# Refining a minibinder against an actinomycete helix-turn-helix regulator

The starting design is a helical minibinder of 80 residues that rests its second and third helices against a helix-turn-helix transcriptional regulator from Actinomycetes.

Starting design: SSPKEEEERKIIEELIEILEELKKEAEELGIEDEDLEIIFLEAAQSIQMYRKGGGNLEEIIDFLRYLISEAEKEIEKNQQ

Target: MHTDLPDFLMPNEEQANMAAESFRMLADVTRVKLLWALLQGESSVTCLAELVGASPTAVSQHLAKLRLARLVKTRREGTFVFYSAADVHVRRLLDEALYHADHADQDLPDHPDPTETHAPGPRPAARP

Co-folded model of the target and the binder:
Amino acid sequence: MHTDLPDFLMPNEEQANMAAESFRMLADVTRVKLLWALLQGESSVTCLAELVGASPTAVSQHLAKLRLARLVKTRREGTFVFYSAADVHVRRLLDEALYHADHADQDLPDHPDPTETHAPGPRPAARP
Amino acid sequence: SSPKEEEERKIIEELIEILEELKKEAEELGIEDEDLEIIFLEAAQSIQMYRKGGGNLEEIIDFLRYLISEAEKEIEKNQQ
């Protein structure tokens, strides 16, 4: 029985570097919260600062780092910049990171990923 | 202000000059790159906060250095 690796293709350097930047960005609680908020909709520095309880300076710097890591995209309206999540893969990345944190902390069953995060199932938990 | 703050402010002013030179270079090269435009806008916003006395100077230095590095990469990509 061999334990050697099979033949496989390595990701190219650019792809690997971008993936590594994505994980580096998730290594900050404020950036995780900002990215999660931007998955819900487009927003601005001012609105996001109020939402996460951080200074606009800190939020602006975090958003630029997220944009340059390709986790958020921008829309310019005059001198204003609006941010949103870059694509559906960003949602999957963040969902899995948060889901993993729950399982790594506790002995919980695996969460079925795609249909449960989007399914219209029961909504009574959304009511306070 | 402290000697550390005086040094940080001097560094920030030097970074501002570098950003202005990069913006002029991009304009002279005729580069029309949305990422580069956003980089310069993000820099301008950080500089405005700095001039109003807002923000942590170390964070501003780190951010402007980061943006300079990214602007240089974008300019280089547009020349390939």
């Amino acid at each position: 029985m061999h334990t050697d690796l099979p033949d496989f293709l390595m990701p190219n350097e650019e792809q690997a570097n971008m993936a590594a930047e994505s994980f580096r960005m998730l290594a900050d609680v404020t950036r995780v919260k900002l990215l999660w908020a931007l998955l819900q909709g487009e927003s601005s520095v001012t609105c996001l600062a109020e939402l996460v309880g951080a200074s606009p300076t800190a939020v602006s710097q975090h958003l630029a780092k997220l944009r340059l890591a390709r986790l958020v995209k921008t829309r310019r309206e005059g001198t204003f910049v609006f941010y949103s999540a870059a694509d559906v893969h960003v949602r999957r990345l963040l969902d899995e990171a948060l889901y993993h944190a729950d399982h790594a902390d506790q002995d919980l069953p695996d969460h079925p990923d795609p249909t449960e995060t989007h399914a219209p199932g029961p909504r009574p938990a959304a009511r306070p | 202000s402290s000697p550390k703050e005086e040094e940080e402010r001097k560094i920030i002013e030097e970074l501002i000059e570098i950003l202005e030179e990069l913006k002029k270079e991009a304009e002279e090269l005729g580069i029309e790159d949305e990422d580069l435009e956003i980089i310069f806008l993000e820099a301008a916003q950080s500089i405005q906060m700095y001039r109003k006395g807002g923000g942590n100077l170390e964070e501003i230095i780190d951010f402007l250095r980061y943006l300079i590095s990214e602007a240089e990469k974008e300019i280089e990509k547009n020349q390939q």

On the binder's helix 2, Asp35, Glu37 and Glu42 form salt bridges with target Arg70, Arg76 and Arg67, respectively, while Ile38, Leu41 and Met49 supply nonpolar packing. On helix 3, Phe63, Tyr66 and Glu70 lie along the target helix that carries Gln61, Ala64, Lys65 and Leu68. Binder Lys77 sits near the like charge of target Arg70.

All structures and effects on binding described here are computed, not measured. Each candidate is built from the best design so far, the current lead, and compared with it.

## 1. Met49Phe and Gly54Leu

Binder Met49, in helix 2, rests against target Pro56, while Gly54 lies in a loop without lasting target contact. For binding to the target, the pair is predicted to be strongly beneficial, and it becomes the current lead.

Phe49 reaches target Val45 as well as Pro56, whereas Leu54 stays unengaged. Binder Leu41 also gains target Thr79, and Gln45 gains target Val45. The ring plausibly covers this nonpolar patch better, although the loop swap may contribute indirectly.

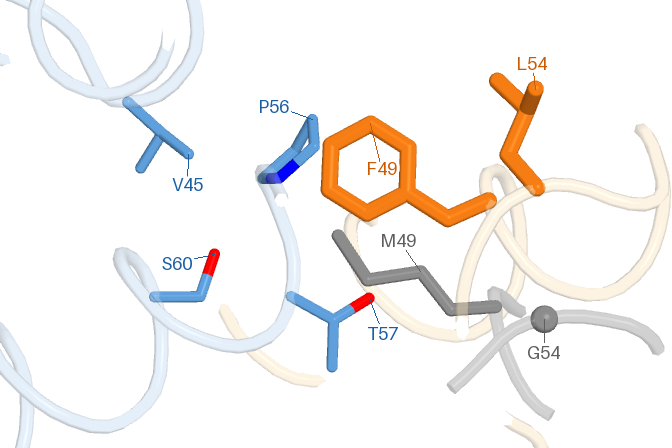
Met49Phe and Gly54Leu, with old side chains in gray, new ones in orange, and target Val45, Pro56, Thr57 and Ser60 in blue. In every panel, a dashed line is a polar contact in that particular model; the description keeps to bonds found in a majority of the models.

## 2. Glu34Leu and Phe63Leu

Binder Glu34 grazes target Thr74, and Phe63 lies across target Ser60, Gln61 and Ala64. The computed effect on binding is unfavorable, so the current lead stands.

Leu34 finds no stable partner, and Leu63 keeps target Ser60 and Gln61 but loses Ala64. Either the reduced packing or the removal of an acid near a basic surface could be responsible.

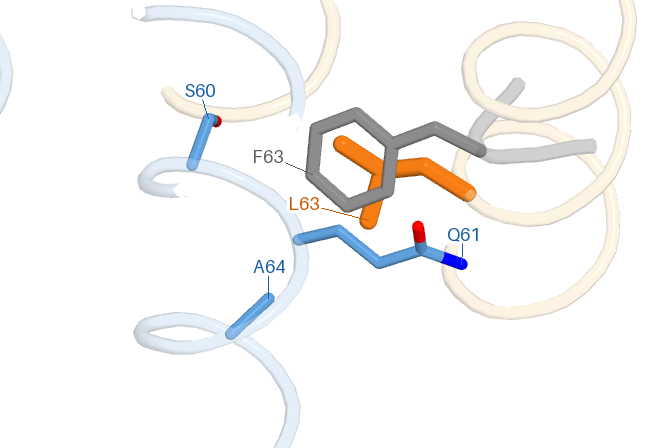
Phe63Leu beside target Ser60, Gln61 and Ala64.

## 3. Gln45Asn and Phe63Tyr

Binder Gln45 leans on target Val45, and Phe63 covers target Ser60, Gln61 and Ala64. With these swaps, predicted binding goes down sharply, and both are dropped.

The binder can no longer be placed reliably. Asparagine may be too short to reach the valine, or the tyrosine hydroxyl may be poorly accommodated, but no contacts are available to decide.

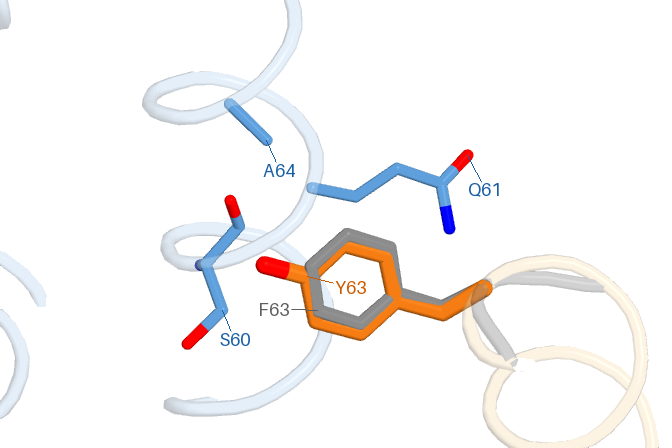
Phe63Tyr laid onto the earlier design's pose, with target Ser60, Gln61 and Ala64.

## 4. Leu41Ile and Glu59Pro

Binder Leu41 sits against target Arg76, Thr79 and Val81, and Glu59 hydrogen-bonds to target Ser55. Applied to this binder, the swaps are predicted to be severely detrimental to binding and are not kept.

No dependable arrangement of the complex emerges. Proline may distort helix 3 and cannot make glutamate's hydrogen bond, while β-branched isoleucine may fit less well than leucine.

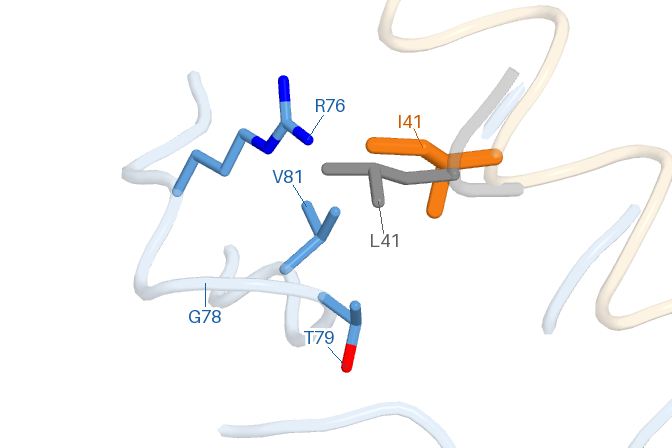
Leu41Ile with target Arg76, Gly78, Thr79 and Val81.

## 5. Ile39Thr and Tyr66Phe

Binder Ile39 only brushes target Arg67, and Tyr66 lies against target Lys65 and Leu68. For modelled binding, this combination is highly beneficial, and it becomes the current lead.

Thr39 hydrogen-bonds to target Arg67, which also gains a salt bridge from binder Asp35. Phe66 preserves the ring's packing without the hydroxyl. A fuller polar network around the arginine is a likely explanation, though neither swap is tested alone.

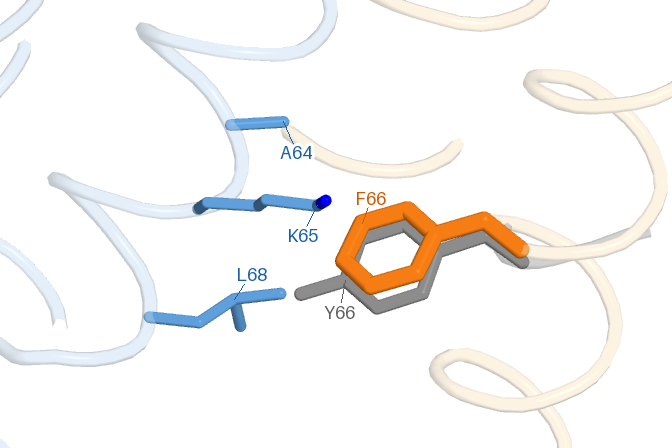
Tyr66Phe beside target Ala64, Lys65 and Leu68.

## 6. Glu34Met and Glu42Lys

Binder Glu34 lightly contacts target Thr74. Glu42 rests on target Ala64, pairs with target Arg67 and hydrogen-bonds to target Tyr83. The predicted effect on binding is very unfavorable, leaving the current lead unchanged.

The candidate has no trustworthy placement. Lysine brings a positive charge to where an acid met the arginine, so repulsion is a probable cause.

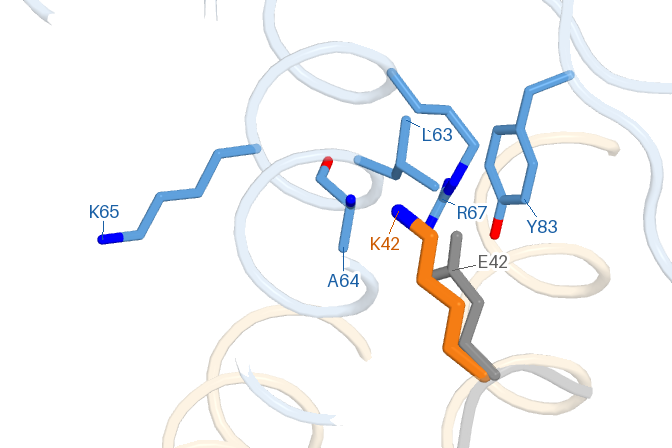
Glu42Lys laid onto the earlier design's pose, with target Ala64, Arg67 and Tyr83.

## 7. Asp35Leu and Leu41Met

Binder Asp35 bridges target Arg67 and Arg70, and Leu41 contacts target Arg76, Thr79 and Val81. Here computed binding falls steeply, and the candidate is set aside.

Leu35 forms neither salt bridge and merely skims target Arg67, while binder Phe66 loses target Lys65. Met41 keeps its partners and adds target Phe80, but that packing apparently cannot replace the lost charge pairs.

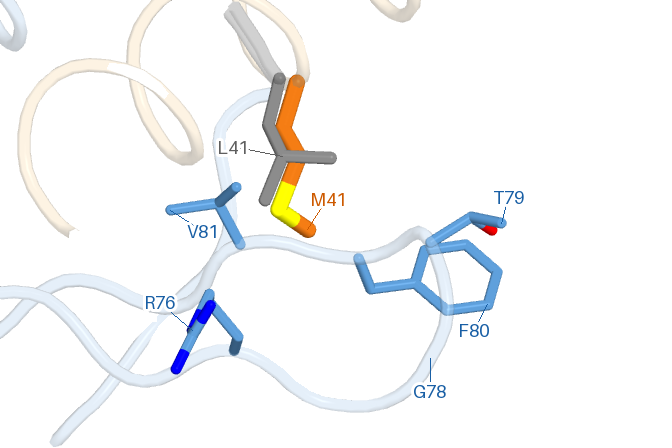
Leu41Met with target Arg76, Thr79, Phe80 and Val81.

## 8. Glu37Lys, Ile60Met and Leu67Phe

In the binder, Glu37 pairs with target Arg76, Ile60 rests on target Thr57, and Leu67 grazes target Ala64. Together, the swaps are predicted to be detrimental to binding, and none is retained.

Lys37 faces the like charge of target Arg76, which now pairs with binder Glu34. Met60 scarcely reaches target Thr57, Phe67 takes over target Ala64 from Phe63, and binder Ser46 gains a hydrogen bond to target Ser60. The charge reversal may outweigh the new contacts.

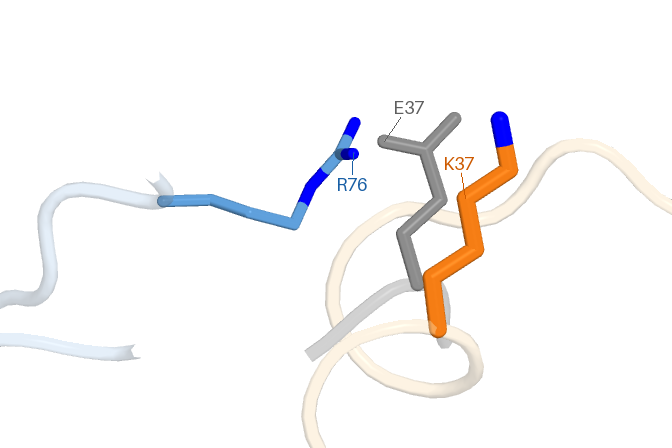
Glu37Lys next to target Arg76.

## 9. Phe63Leu and Glu70Val

Binder Phe63 spans target Ser60, Gln61 and Ala64, and Glu70 lies against target Leu68. For binding to the target, the pair is expected to be roughly neutral, and the current lead stays.

Leu63 exchanges target Ala64 for Thr57, and Val70 still meets target Leu68. Packing seems to be redistributed with little net change.

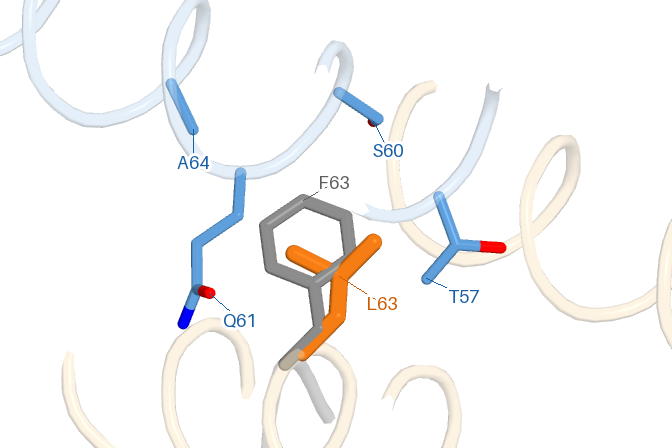
Phe63Leu with target Thr57, Ser60, Gln61 and Ala64.

## 10. Asp35Glu, Leu41Gln and Phe63Tyr

Binder Asp35 pairs with target Arg67 and Arg70; Leu41 meets target Arg76, Thr79 and Val81; and Phe63 covers target Ser60, Gln61 and Ala64. The modelled effect on binding is strongly unfavorable, and the swaps are discarded.

The binder's position is too uncertain to assign contacts. Polar groups at two packing positions may be costly, and the longer acid may misplace its charge.

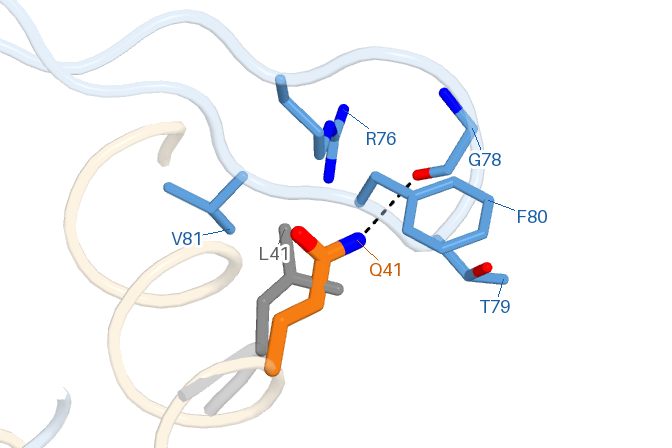
Leu41Gln with target Arg76, Thr79, Phe80 and Val81.

## 11. Asp35Tyr and Glu59Gln

Binder Asp35 engages target Arg67 and Arg70, while Glu59 hydrogen-bonds to target Ser55. With both acids replaced, predicted binding drops markedly, so the current lead holds.

Tyr35 only brushes target Arg67, and Gln59 makes glancing contact with target Ser55, Thr57 and Ala58. Losing the salt bridges along with the hydrogen bond probably accounts for the decline.

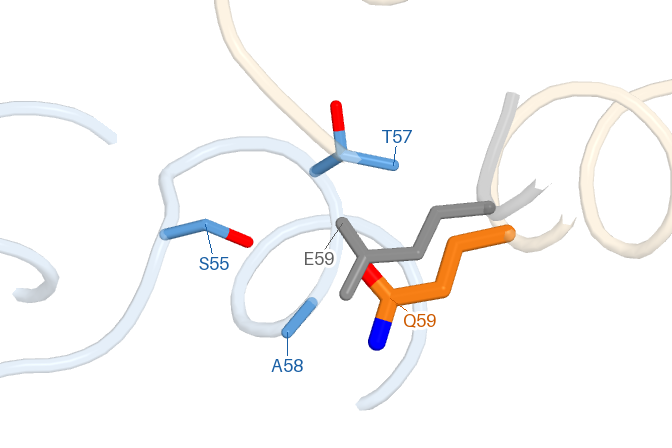
Glu59Gln near target Ser55, Thr57 and Ala58.

## 12. Asp35Asn and Leu41Tyr

Binder Asp35 forms salt bridges with target Arg67 and Arg70, and Leu41 lies on target Arg76, Thr79 and Val81. In this binder, the pair is predicted to be detrimental to binding and is not carried forward.

Asn35 makes a backbone hydrogen bond with target Arg67 but no salt bridge. Tyr41 rests against target Arg76 and Val81 and hydrogen-bonds to that arginine, giving up target Thr79. These bonds may partly offset the missing charge.

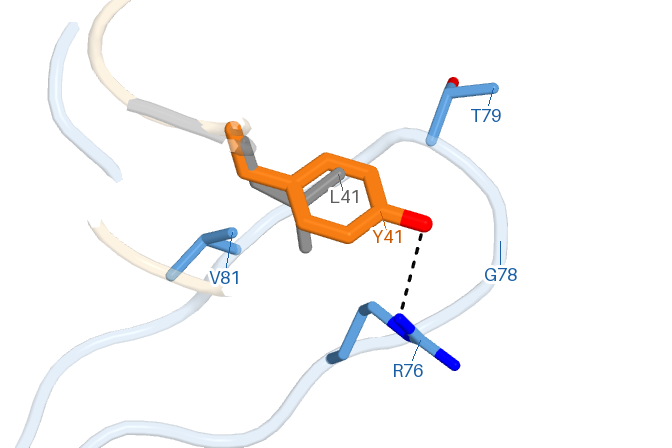
Leu41Tyr with target Arg76, Gly78, Thr79 and Val81.

## 13. Leu41Arg and Phe66Ile

Binder Leu41 contacts target Arg76, Thr79 and Val81, and Phe66 contacts target Lys65 and Leu68. For computed binding, the swaps are highly detrimental, and neither is kept.

Arg41 retains target Thr79 and Val81 and bonds to the threonine's backbone, but leaves target Arg76, which pairs with binder Glu34. Ile66 has no persistent contact. Its shorter reach and the added positive charge near an arginine are both plausible costs.

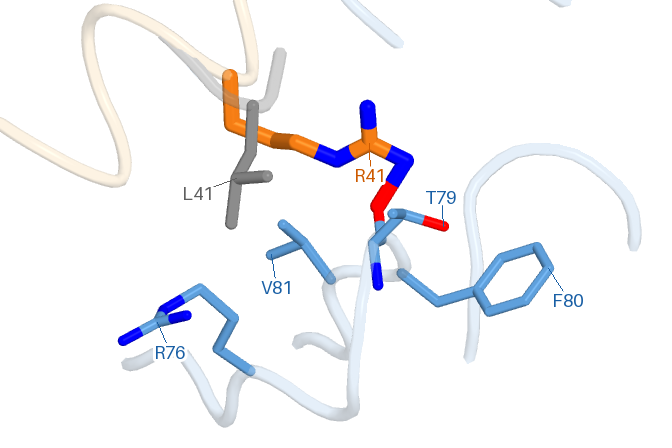
Leu41Arg with target Arg76, Thr79, Phe80 and Val81.

## 14. Asp35Gln and Glu42Tyr

Binder Asp35 and Glu42 both pair with target Arg67; the first also engages target Arg70, the second target Ala64 and Tyr83. The expected effect on binding is very unfavorable, and the current lead remains.

The binder shifts. Gln35 lies against target Arg70 and bonds to the backbone of target Leu68, while Tyr42 contacts target Ala64 and hydrogen-bonds to target Arg67 and Tyr83. Despite some new packing elsewhere, binder Glu37 loses target Arg76, and Ile38 loses target Thr74 and Val81. Neutral hydrogen bonds seem unable to hold the alignment that the acids provide.

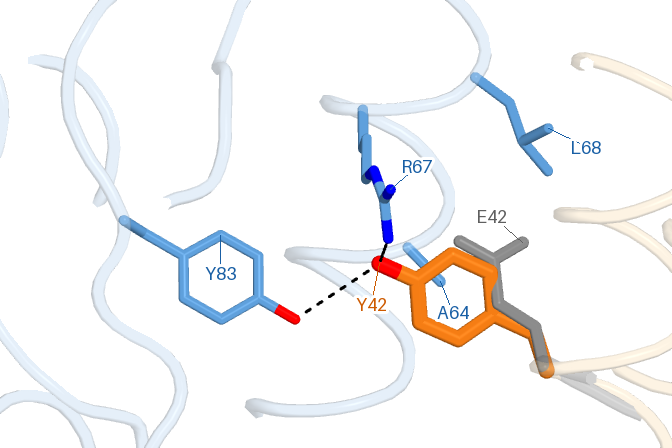
Glu42Tyr, with the old binder laid onto the new pose, beside target Ala64, Arg67, Leu68 and Tyr83.

## 15. Ile60Ser, Phe63Leu and Glu74Met

On the binder's helix 3, Ile60 rests on target Thr57, Phe63 covers target Ser60, Gln61 and Ala64, and Glu74 grazes target Leu68. With these swaps, predicted binding goes up, and the candidate becomes the current lead.

Binder Ser60 only skims target Thr57, while Leu63 settles against target Thr57, Ser60 and Gln61. Met74 remains marginal at target Leu68. Leucine has the same partners in the neutral candidate 9, so the contacts do not explain the gain.

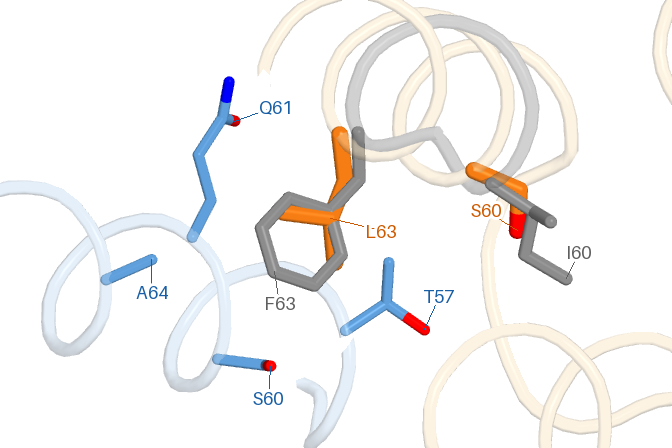
Phe63Leu and Ile60Ser with target Thr57, Ser60, Gln61 and Ala64.

## 16. Glu59Tyr, Leu63Ile and Phe66Leu

Binder Glu59 engages target Ser55 and Thr57; Leu63 meets target Thr57, Ser60 and Gln61; and Phe66 now spans target Ala64, Lys65 and Leu68. Applied together, the swaps are predicted to be detrimental to binding and are dropped.

Tyr59 moves to target Ala58 and Gln61, Ile63 loses target Thr57, and Leu66 keeps only target Leu68. Binder Asp35 releases target Arg67. These losses apparently exceed the gains of binder Leu54 at target Pro56 and Thr57, and of Glu42 at target Arg67.

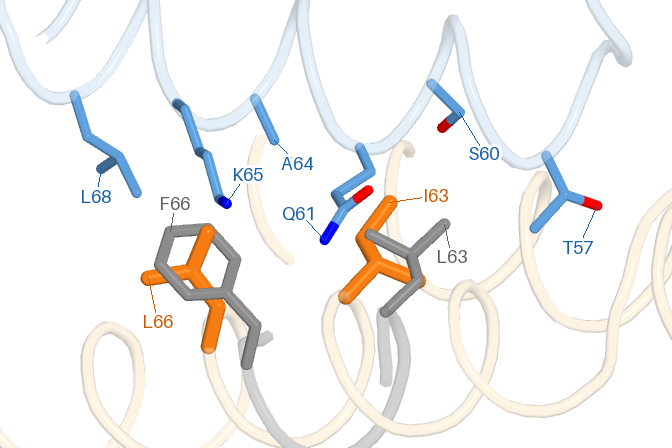
Leu63Ile and Phe66Leu with target Thr57, Ser60, Gln61, Ala64, Lys65 and Leu68.

## 17. Gln45Trp and Ser60His

Binder Gln45 leans on target Val45, and binder Ser60 just reaches target Thr57. For modelled binding, the pair is essentially neutral, so the current lead is retained.

Trp45 spreads over target Val45, Pro56, Thr57 and Ser60, and His60 rests against target Thr57. The contacts leave it unclear why this wider coverage brings no benefit.

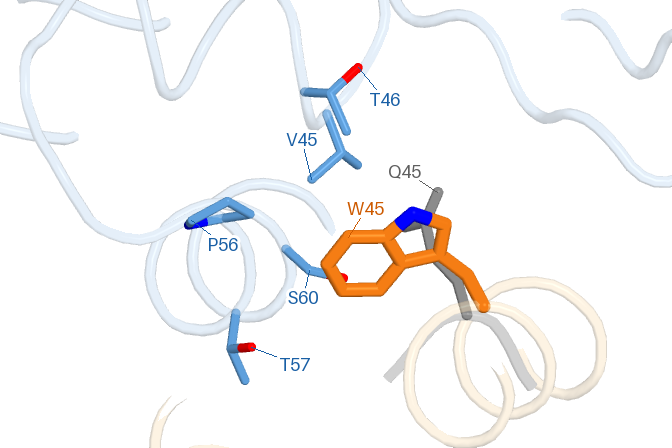
Gln45Trp with target Val45, Thr46, Pro56, Thr57 and Ser60.

## 18. Glu42Arg and Ser46Thr

Binder Glu42 links target Ala64, Arg67 and Tyr83, while Ser46 lightly contacts target Thr57. The computed effect on binding is severely unfavorable, and both swaps are set aside.

No reliable complex is obtained. As with lysine at binder position 42, repulsion from target Arg67 is a likely cause, although threonine may add to the cost.

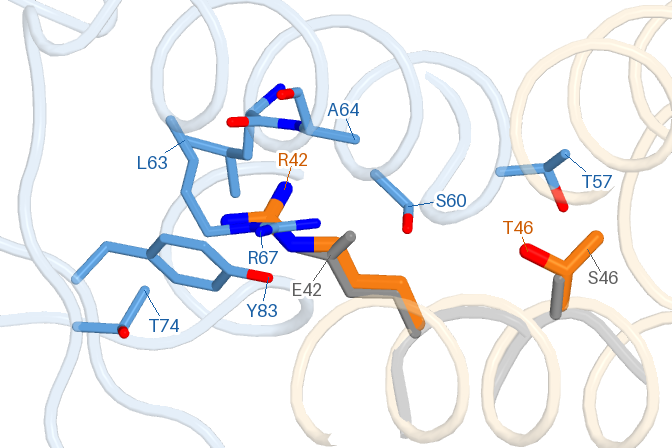
Glu42Arg and Ser46Thr laid onto the earlier design's pose, with target Thr57, Ser60, Ala64, Arg67 and Tyr83.

## 19. Glu42Ala and Leu67Tyr

Binder Glu42 bonds to target Arg67 and Tyr83 and rests on target Ala64, which binder Leu67 grazes. With this pair, predicted binding falls sharply, and the current lead is unchanged.

Ala42 hardly reaches target Tyr83, and Tyr67 only skims target Ser60 and Ala64. Binder Asp35 and Thr39 lose their hydrogen bonds to target Arg67, and Asp35 its salt bridge to target Arg70, although Leu54 gains target Pro56 and Thr57. This suggests that Glu42 also supports the neighboring polar network.

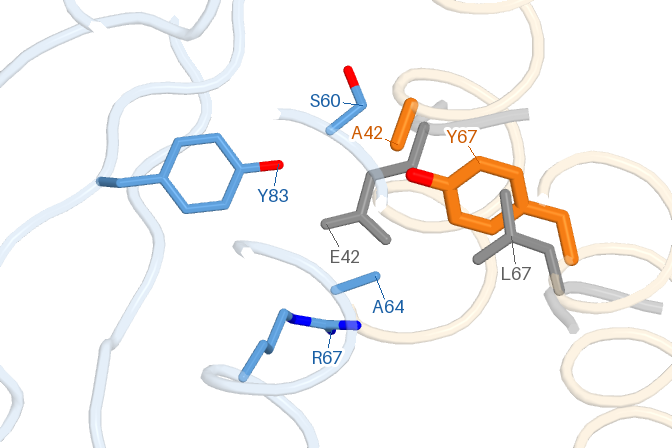
Glu42Ala and Leu67Tyr with target Ser60, Ala64, Arg67 and Tyr83.

## What this target asks of a binder

The best design overall is candidate 15, which carries Met49Phe and Gly54Leu from candidate 1, Ile39Thr and Tyr66Phe from candidate 5, and its own Ile60Ser, Phe63Leu and Glu74Met. Its predicted binding is far better than that of the starting design, and its interface is modelled with confidence.

Final design: SSPKEEEERKIIEELIEILEELKKEAEELGIEDEDLEITFLEAAQSIQFYRKGLGNLEESIDLLRFLISEAEKMIEKNQQ

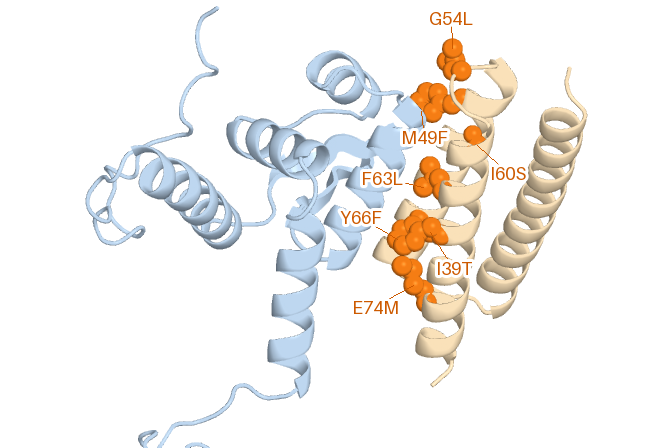
The whole final complex, with the target in pale blue, the binder in pale orange and side chains that differ from the start as orange spheres.

Because no swap is tested alone, the preferences at individual positions are inferences. The predictions favor an acidic helix 2 facing the target's arginines: Asp35 for target Arg67 and Arg70, Glu37 for target Arg76, and Glu42 for target Arg67 and Tyr83, supported by the hydroxyl of binder Thr39. Beside this network they favor aliphatic Ile38 and Leu41 against the target strands around Val81, and aromatic Phe49 over target Val45 and Pro56.

On helix 3, they favor Glu59 as a hydrogen-bond partner for target Ser55, a nonpolar leucine or phenylalanine at position 63, and Phe66 reaching across target Ala64, Lys65 and Leu68. Binder positions 60, 70 and 74 appear more permissive, and extra bulk at position 45 shows no clear advantage.

The predictions disfavor a positive charge at binder position 37, 41 or 42, removal of the acid at 35, 42 or 59, every tested replacement of Leu41, tyrosine at 63, and a smaller aliphatic residue at 66. Above all, they favor keeping the salt bridges around target Arg67, whose loss is never recovered by added packing in these candidates.